# Minibinder mutations against a DUF3240 domain-containing protein

The target was a DUF3240 domain-containing protein from Gammaproteobacteria, possibly a single domain of it, and the starting design was an 85-residue helical minibinder.

Target sequence: MPNIWLTLLCPPSLEEKLIDQLLVTTGTQVFTSTPVAAHGLSTSALDPVEQVMGRARAVQIQLVVDQDHVIHLLDTLREQFPRTGLRFWTSQINLLGELA

Starting design: MTREEFLREMKEEIYRGMQGLLKAETLEEARALEREAMALMDRYAEAGEGYPEAQAFIRIQREQARRIVERVRREEEERDAAARR

Co-folded model of the target and the binder:
Amino acid sequence: MPNIWLTLLCPPSLEEKLIDQLLVTTGTQVFTSTPVAAHGLSTSALDPVEQVMGRARAVQIQLVVDQDHVIHLLDTLREQFPRTGLRFWTSQINLLGELA
Amino acid sequence: MTREEFLREMKEEIYRGMQGLLKAETLEEARALEREAMALMDRYAEAGEGYPEAQAFIRIQREQARRIVERVRREEEERDAAARR
């Protein structure tokens, strides 16, 4: 039973490859992606317009993963997407389900 | 071999093939790796005929393999179009 809420923040150019990796790695897990404006990012990661405005476009991906598998998933992402600036954070969740 | 051992081995081998496919940069490379992954999936589908979990996993991975090849095709076309400008 999944019990860790994982959030990933990635550049838009990485979105499709990251989604493909997640789908292959997690199988049938349902997750969402949301375009967001990201703040506080390194200026070296910004194009000229973003550097002037001081913000970047990003994609936030959220999924729930089994506590026993989250470290392996993160290790896989680290291995497959090195030095991409991919960020993540996790939270525990108390209740997960699907209303049929 | 137990059901659990079979499923673990199958998932490990298919994931390894899919990891190669995920890294493909050209359509030619992606199609070659897709054929290899599909052949592996075919062998495990036959060996795992009595395991519904194996059939479900393989069905999903086949779908993901096709999806990856289509992504690579689009990216290659985009690069080729950009190079002509």

The binder met the target with its first and third helices. On helix 1, Tyr15 lay against target Val24 and Thr25, Met18 against Val24, and Leu22 across Asp20, Gln21 and Val24, while Gln19 hydrogen-bonded to target Gln21. On helix 3, Ile60, Gln64 and Ile68 touched target Thr28, Leu23 and Asp20, respectively. Binder Arg67 and Arg71 formed salt bridges with target Asp20, and Arg74 with Glu16. Like charges also met: binder Arg71 near target Lys17, and binder Glu75 near target Glu16.

All structures and binding effects here were computed, and experiments might show something different.

## Trial 1: Y15L/R71Y

Y15L/R71Y gave a large predicted loss against the starting design. Binder Tyr15 had covered target Val24 and Thr25, while Arg71 had lain along Glu16 and Lys17 and paired with Asp20. The variant could not be placed reliably on the target. Tyrosine cannot make that salt bridge, a plausible cause, although the smaller leucine may also have contributed.

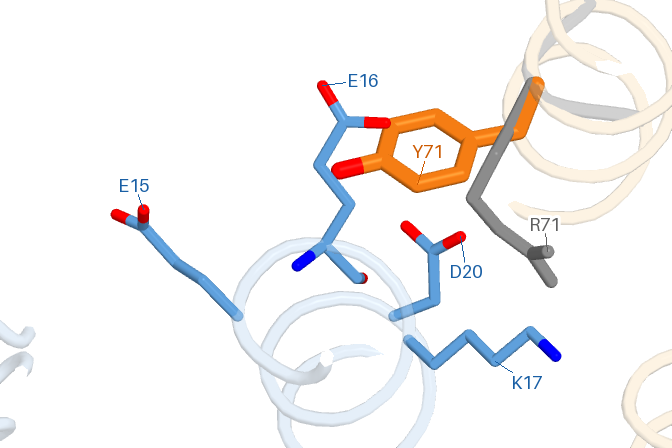
R71Y overlaid on the earlier pose near target Glu16, Lys17 and Asp20, with the old side chain gray, the new one orange and target residues blue. Dashes in these pictures mark polar contacts in a single prediction; the description keeps to bonds found in a majority of the models.

## Trial 2: I68G/R71Y

I68G/R71Y was predicted to bind far more weakly than the start. Binder Ile68 and Arg71 had both engaged target Asp20, through packing and charge respectively, and no convincing complex emerged without them. Glycine leaves no side chain to pack and tends to destabilize helices, so it may have compounded the missing salt bridge.

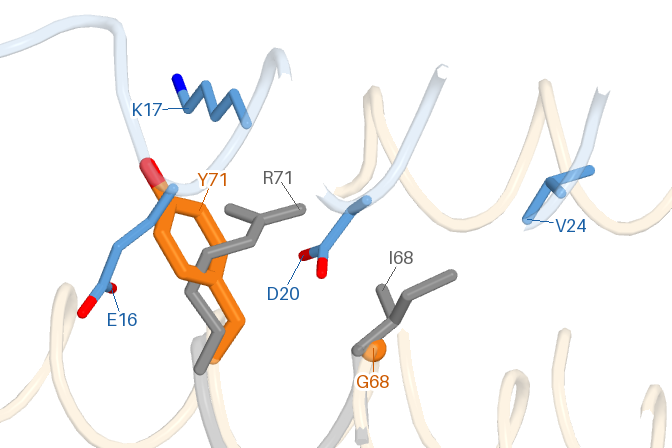
I68G/R71Y overlaid on the earlier pose, with target Glu16, Lys17, Asp20 and Val24.

## Trial 3: R67Y/R71H

R67Y/R71H was predicted to be severely damaging. These were the binder arginines paired with target Asp20, and the variant's position on the target became uncertain. Tyrosine is neutral and histidine is shorter and mostly uncharged, so the aspartate was probably left without a charged partner.

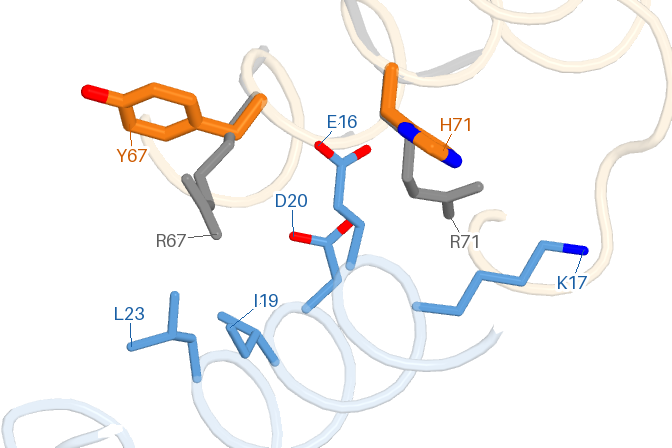
R67Y/R71H superimposed on the earlier pose beside target Glu16, Lys17, Asp20 and Leu23.

## Trial 4: R67Q/I68V

R67Q/I68V also brought a large predicted loss. Glutamine removed the charge that binder Arg67 had offered target Asp20, and valine shortened the neighbor resting on that same residue. No dependable binding arrangement was found, suggesting that this area was sensitive even with Arg71 intact.

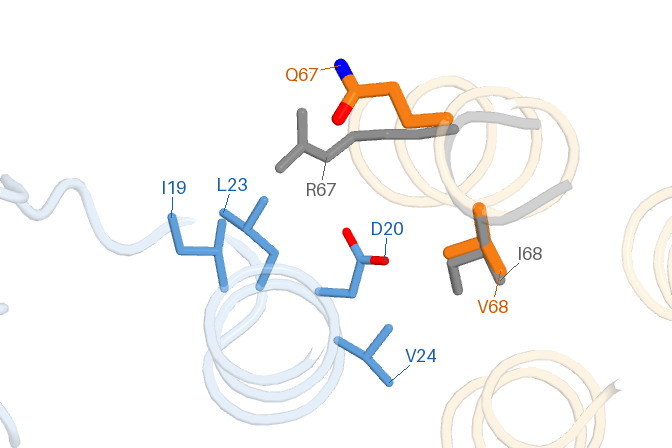
R67Q/I68V near target Ile19, Asp20, Leu23 and Val24.

## Trial 5: Y15E

Y15E produced a predicted gain. Where the binder's tyrosine had simply leaned on target Val24 and Thr25, glutamate touched Thr25 and His72 and hydrogen-bonded to both. A carboxylate appeared to suit these polar side chains better than an aromatic ring did.

Y15E was carried forward as the best design so far. In its model, binder Gln19 bonded to target Gln80, and Arg67 only grazed target Leu23, without its salt bridge to Asp20.

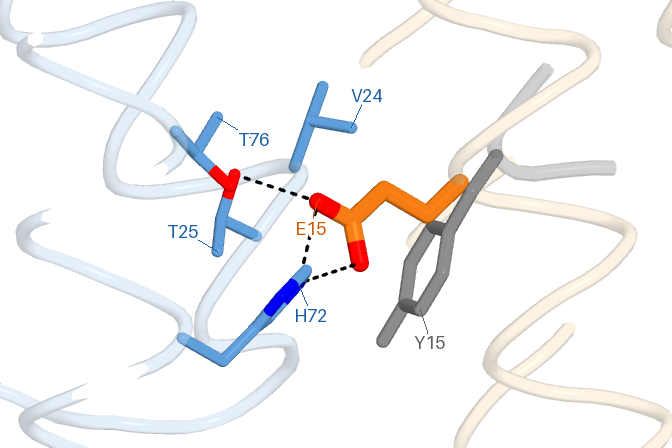
Y15E among target Val24, Thr25, His72 and Thr76.

## Trial 6: R67V/R74K

Adding R67V/R74K was predicted to weaken binding sharply. Binder Arg67 had been making little contact, while Arg74 had paired with target Glu16, and the variant had no trustworthy placement. Lysine keeps the charge but has less reach, and valine is a poor helix former. Either could have mattered, though the old contacts did not readily explain so large a drop.

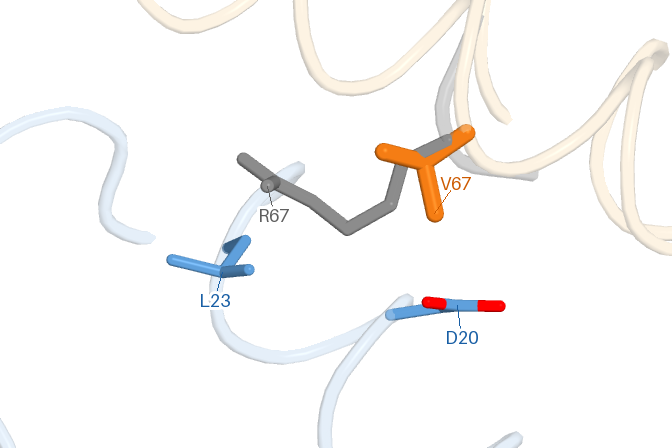
R67V beside target Asp20 and Leu23.

## Trial 7: I68A/R74K

I68A/R74K led to a large predicted loss relative to the Y15E design. Alanine removed most of the binder side chain lying on target Asp20, and lysine again replaced the arginine facing Glu16. The complex could not be modelled with confidence. R74K was common to this trial and the previous one, but its own effect was never separated.

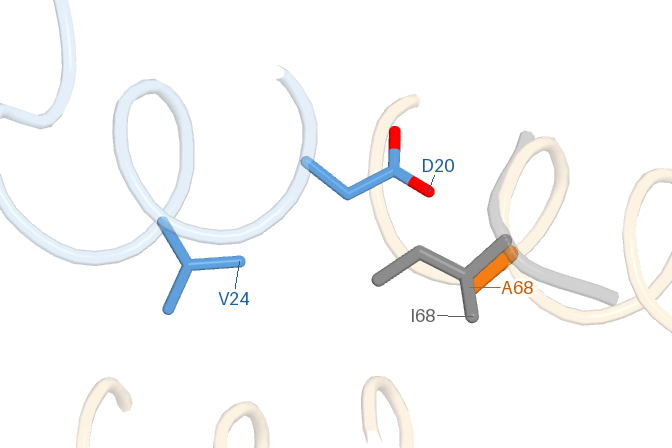
I68A overlaid on the earlier pose near target Asp20 and Val24.

## Trial 8: Q64S/E75Q

Q64S/E75Q was predicted to be tolerated, with essentially no change. Binder Gln64 had rested on target Leu23, whereas serine only brushed Leu23 and Val24. At binder position 75, glutamine replaced a like-charge encounter with target Glu16 by a hydrogen bond. The effects may have cancelled, or both may have been small. Neither mutation was kept.

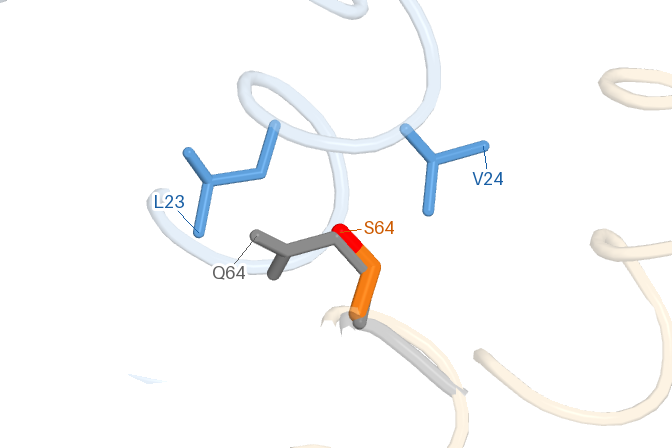
Q64S next to target Leu23 and Val24.

## Trial 9: E15T/L22V

E15T/L22V was predicted to bind more weakly than the Y15E design. Binder Thr15 lacked the glutamate's hydrogen bonds to target Thr25 and His72 and scarcely reached Val24. Val22 kept the leucine's contacts with target Asp20 and Gln21 but lost Val24. Nearby, the hydrogen bond between binder Gln19 and target Gln80 gave way to one involving the backbone. Threonine was probably too short to stand in for glutamate, though the two mutations' effects could not be separated here.

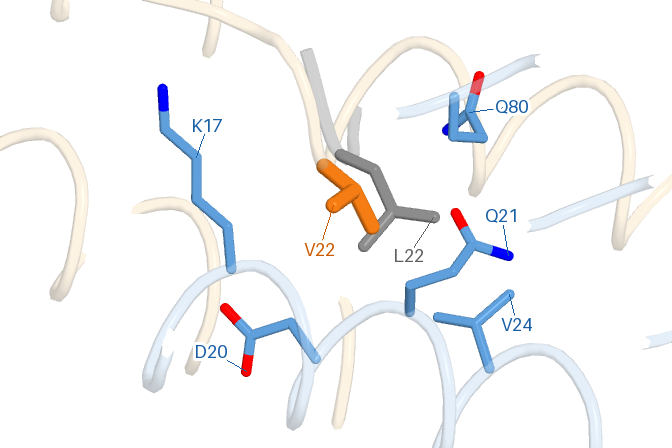
L22V with target Lys17, Asp20, Gln21, Val24 and Gln80.

## Trial 10: E15N/L22F

For E15N/L22F, the predicted loss was large. Binder Glu15 had bonded to target Thr25 and His72, and Leu22 had fitted against Asp20, Gln21 and Val24, but the variant found no well-defined position. Asparagine is shorter than glutamate and neutral, while phenylalanine may have crowded the target helix.

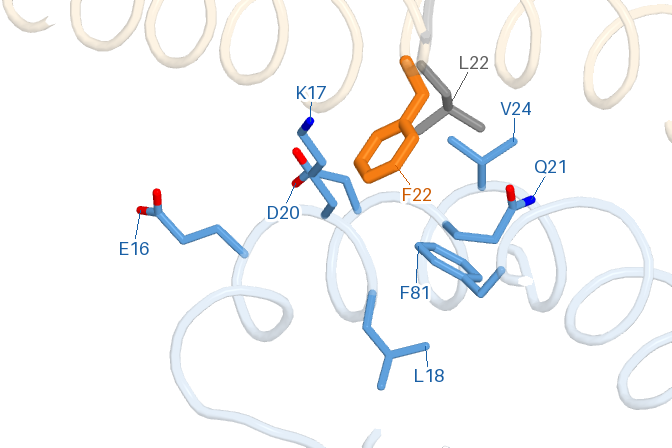
L22F superimposed on the earlier pose near target Lys17, Asp20, Gln21, Val24 and Phe81.

## Trial 11: Q19N/L22V

Q19N/L22V was predicted to be advantageous. Binder Gln19 had touched and hydrogen-bonded to target Gln80. Asn19 stayed against Gln80, now with a backbone hydrogen bond, and also bonded to target Gln21. Val22 again kept Asp20 and Gln21 while giving up Val24, and binder Lys23 came to rest on target Gln80.

The shorter pair may have let helix 1 settle between the target's glutamines. Because L22V appeared in both a gain and a loss, its effect seemed to depend on the accompanying mutation. Both changes joined Y15E in the best design so far.

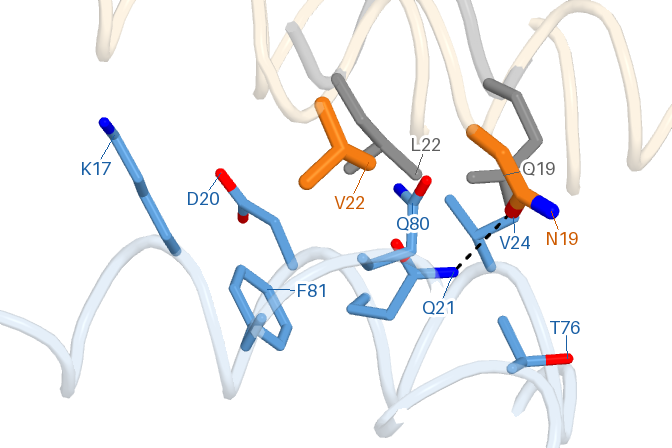
Q19N/L22V among target Asp20, Gln21, Val24 and Gln80.

## Trial 12: V22S/I60E

V22S/I60E was predicted to be highly damaging. Binder Val22 had sat on target Asp20 and Gln21, and Ile60 on Thr28 in a target loop. With both made polar, no credible docked arrangement remained. Losing nonpolar packing on both helices was a likely reason, and glutamate would also have been costly to shield from water.

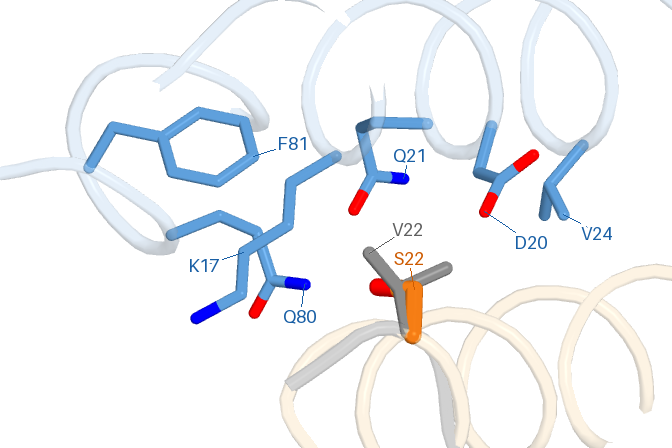
V22S overlaid on the earlier pose beside target Lys17, Asp20, Gln21 and Val24.

## Trial 13: K23A/Q64I

With K23A/Q64I, the binder was predicted to bind more tightly. Binder Lys23 had leaned on target Gln80, while alanine only skimmed Gln80 and Lys17. Ile64 extended the glutamine's contact with target Leu23 to include Val24. Elsewhere, binder Val22 reached target Lys17, and Arg67 regained its salt bridge to Asp20 and lay against Leu23.

Isoleucine plausibly suited the hydrophobic patch, and removing lysine may have eased the approach to target Lys17, but neither was tested alone. Both were carried into the best design so far.

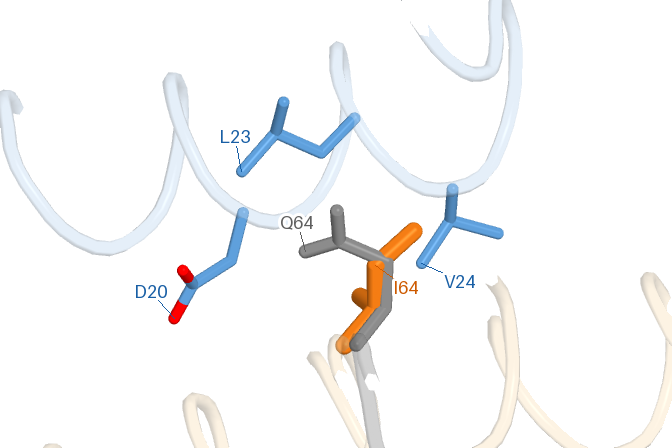
Q64I with target Asp20, Leu23 and Val24.

## Trial 14: I64V/R71Y

I64V/R71Y caused a large predicted loss against that design. Valine trimmed the binder side chain covering target Leu23 and Val24, and tyrosine displaced the arginine that touched Glu16 and Lys17 and paired with Asp20. The binding geometry became unreliable. Since even serine had been tolerated at position 64 in an earlier pair, R71Y was the likelier cause.

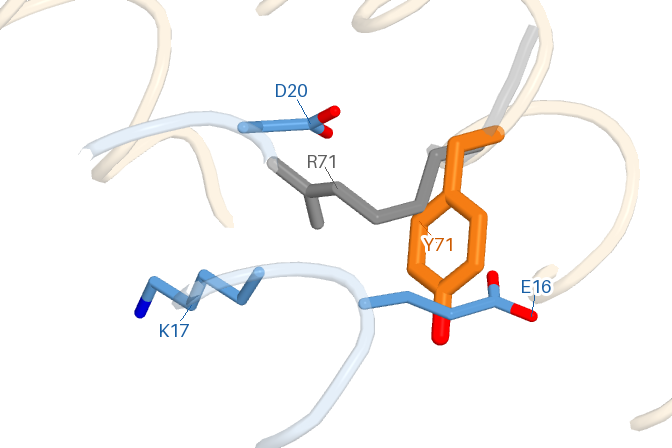
R71Y overlaid on the earlier pose near target Glu16, Lys17 and Asp20.

## Trial 15: Q61M

Q61M left predicted binding about the same. Binder Gln61 had been at the fringe of target Leu23 and Val24, and methionine remained there, also brushing Gly27. Binder Ile64 lost its contact with target Val24, while Glu75 no longer sat close to target Glu16. Extra hydrophobicity seemed to offer little at this edge, and the mutation was not kept.

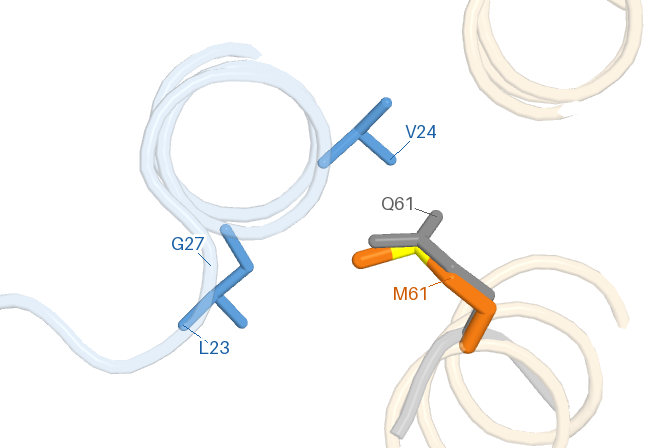
Q61M near target Leu23, Val24 and Gly27.

## Trial 16: I64T/R71H

I64T/R71H was predicted to bind much more weakly than the best design so far. Threonine put a hydroxyl where binder Ile64 had met target Leu23 and Val24, and histidine was unlikely to reproduce the salt bridge from Arg71 to target Asp20. The variant could not be positioned with any certainty, as with every other replacement of Arg71.

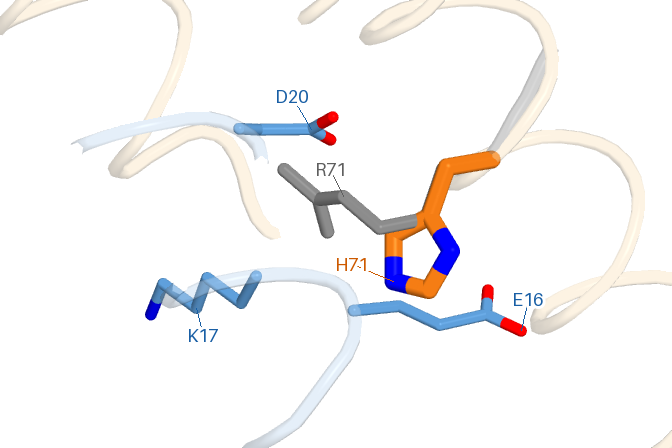
R71H superimposed on the earlier pose beside target Glu16, Lys17 and Asp20.

## The final design

The best design overall came from trial 13 and carried Y15E/Q19N/L22V/K23A/Q64I. It showed a large predicted gain over the start, and its interface was modelled with confidence.

Final sequence: MTREEFLREMKEEIERGMNGLVAAETLEEARALEREAMALMDRYAEAGEGYPEAQAFIRIQREIARRIVERVRREEEERDAAARR

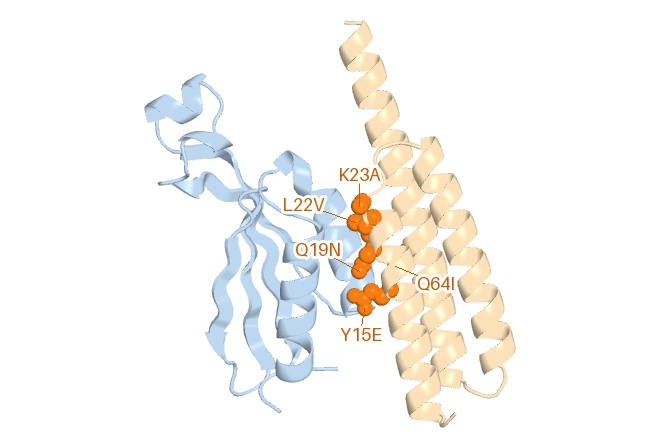
The final complex, with the target pale blue, the binder pale orange and side chains that differ from the start as orange spheres.

## What the target wants from a binder

The predictions favored arginines at binder positions 67, 71 and 74, facing target Asp20 and Glu16, with Ile68 packed alongside. Every variant that altered one of these suffered a large predicted loss, although each carried two mutations. Nonpolar side chains suited the neighboring surface: binder Ile64 on target Leu23 and Val24, Met18 on Val24, and Ile60 on Thr28.

On helix 1, the models favored glutamate at position 15, the only gain traced to a single mutation, which retained its hydrogen bond to target His72 in the final design. They also favored Asn19 between target Gln21 and Gln80, together with a compact Val22, and Ala23 in combination with Ile64.

The predictions argued against tyrosine or histidine at binder position 71 and against shrinking Ile68. Pairs that put short neutral residues at 15, phenylalanine or serine at 22, glutamate at 60 or lysine at 74 also fared poorly. Positions 61 and 75 appeared more forgiving.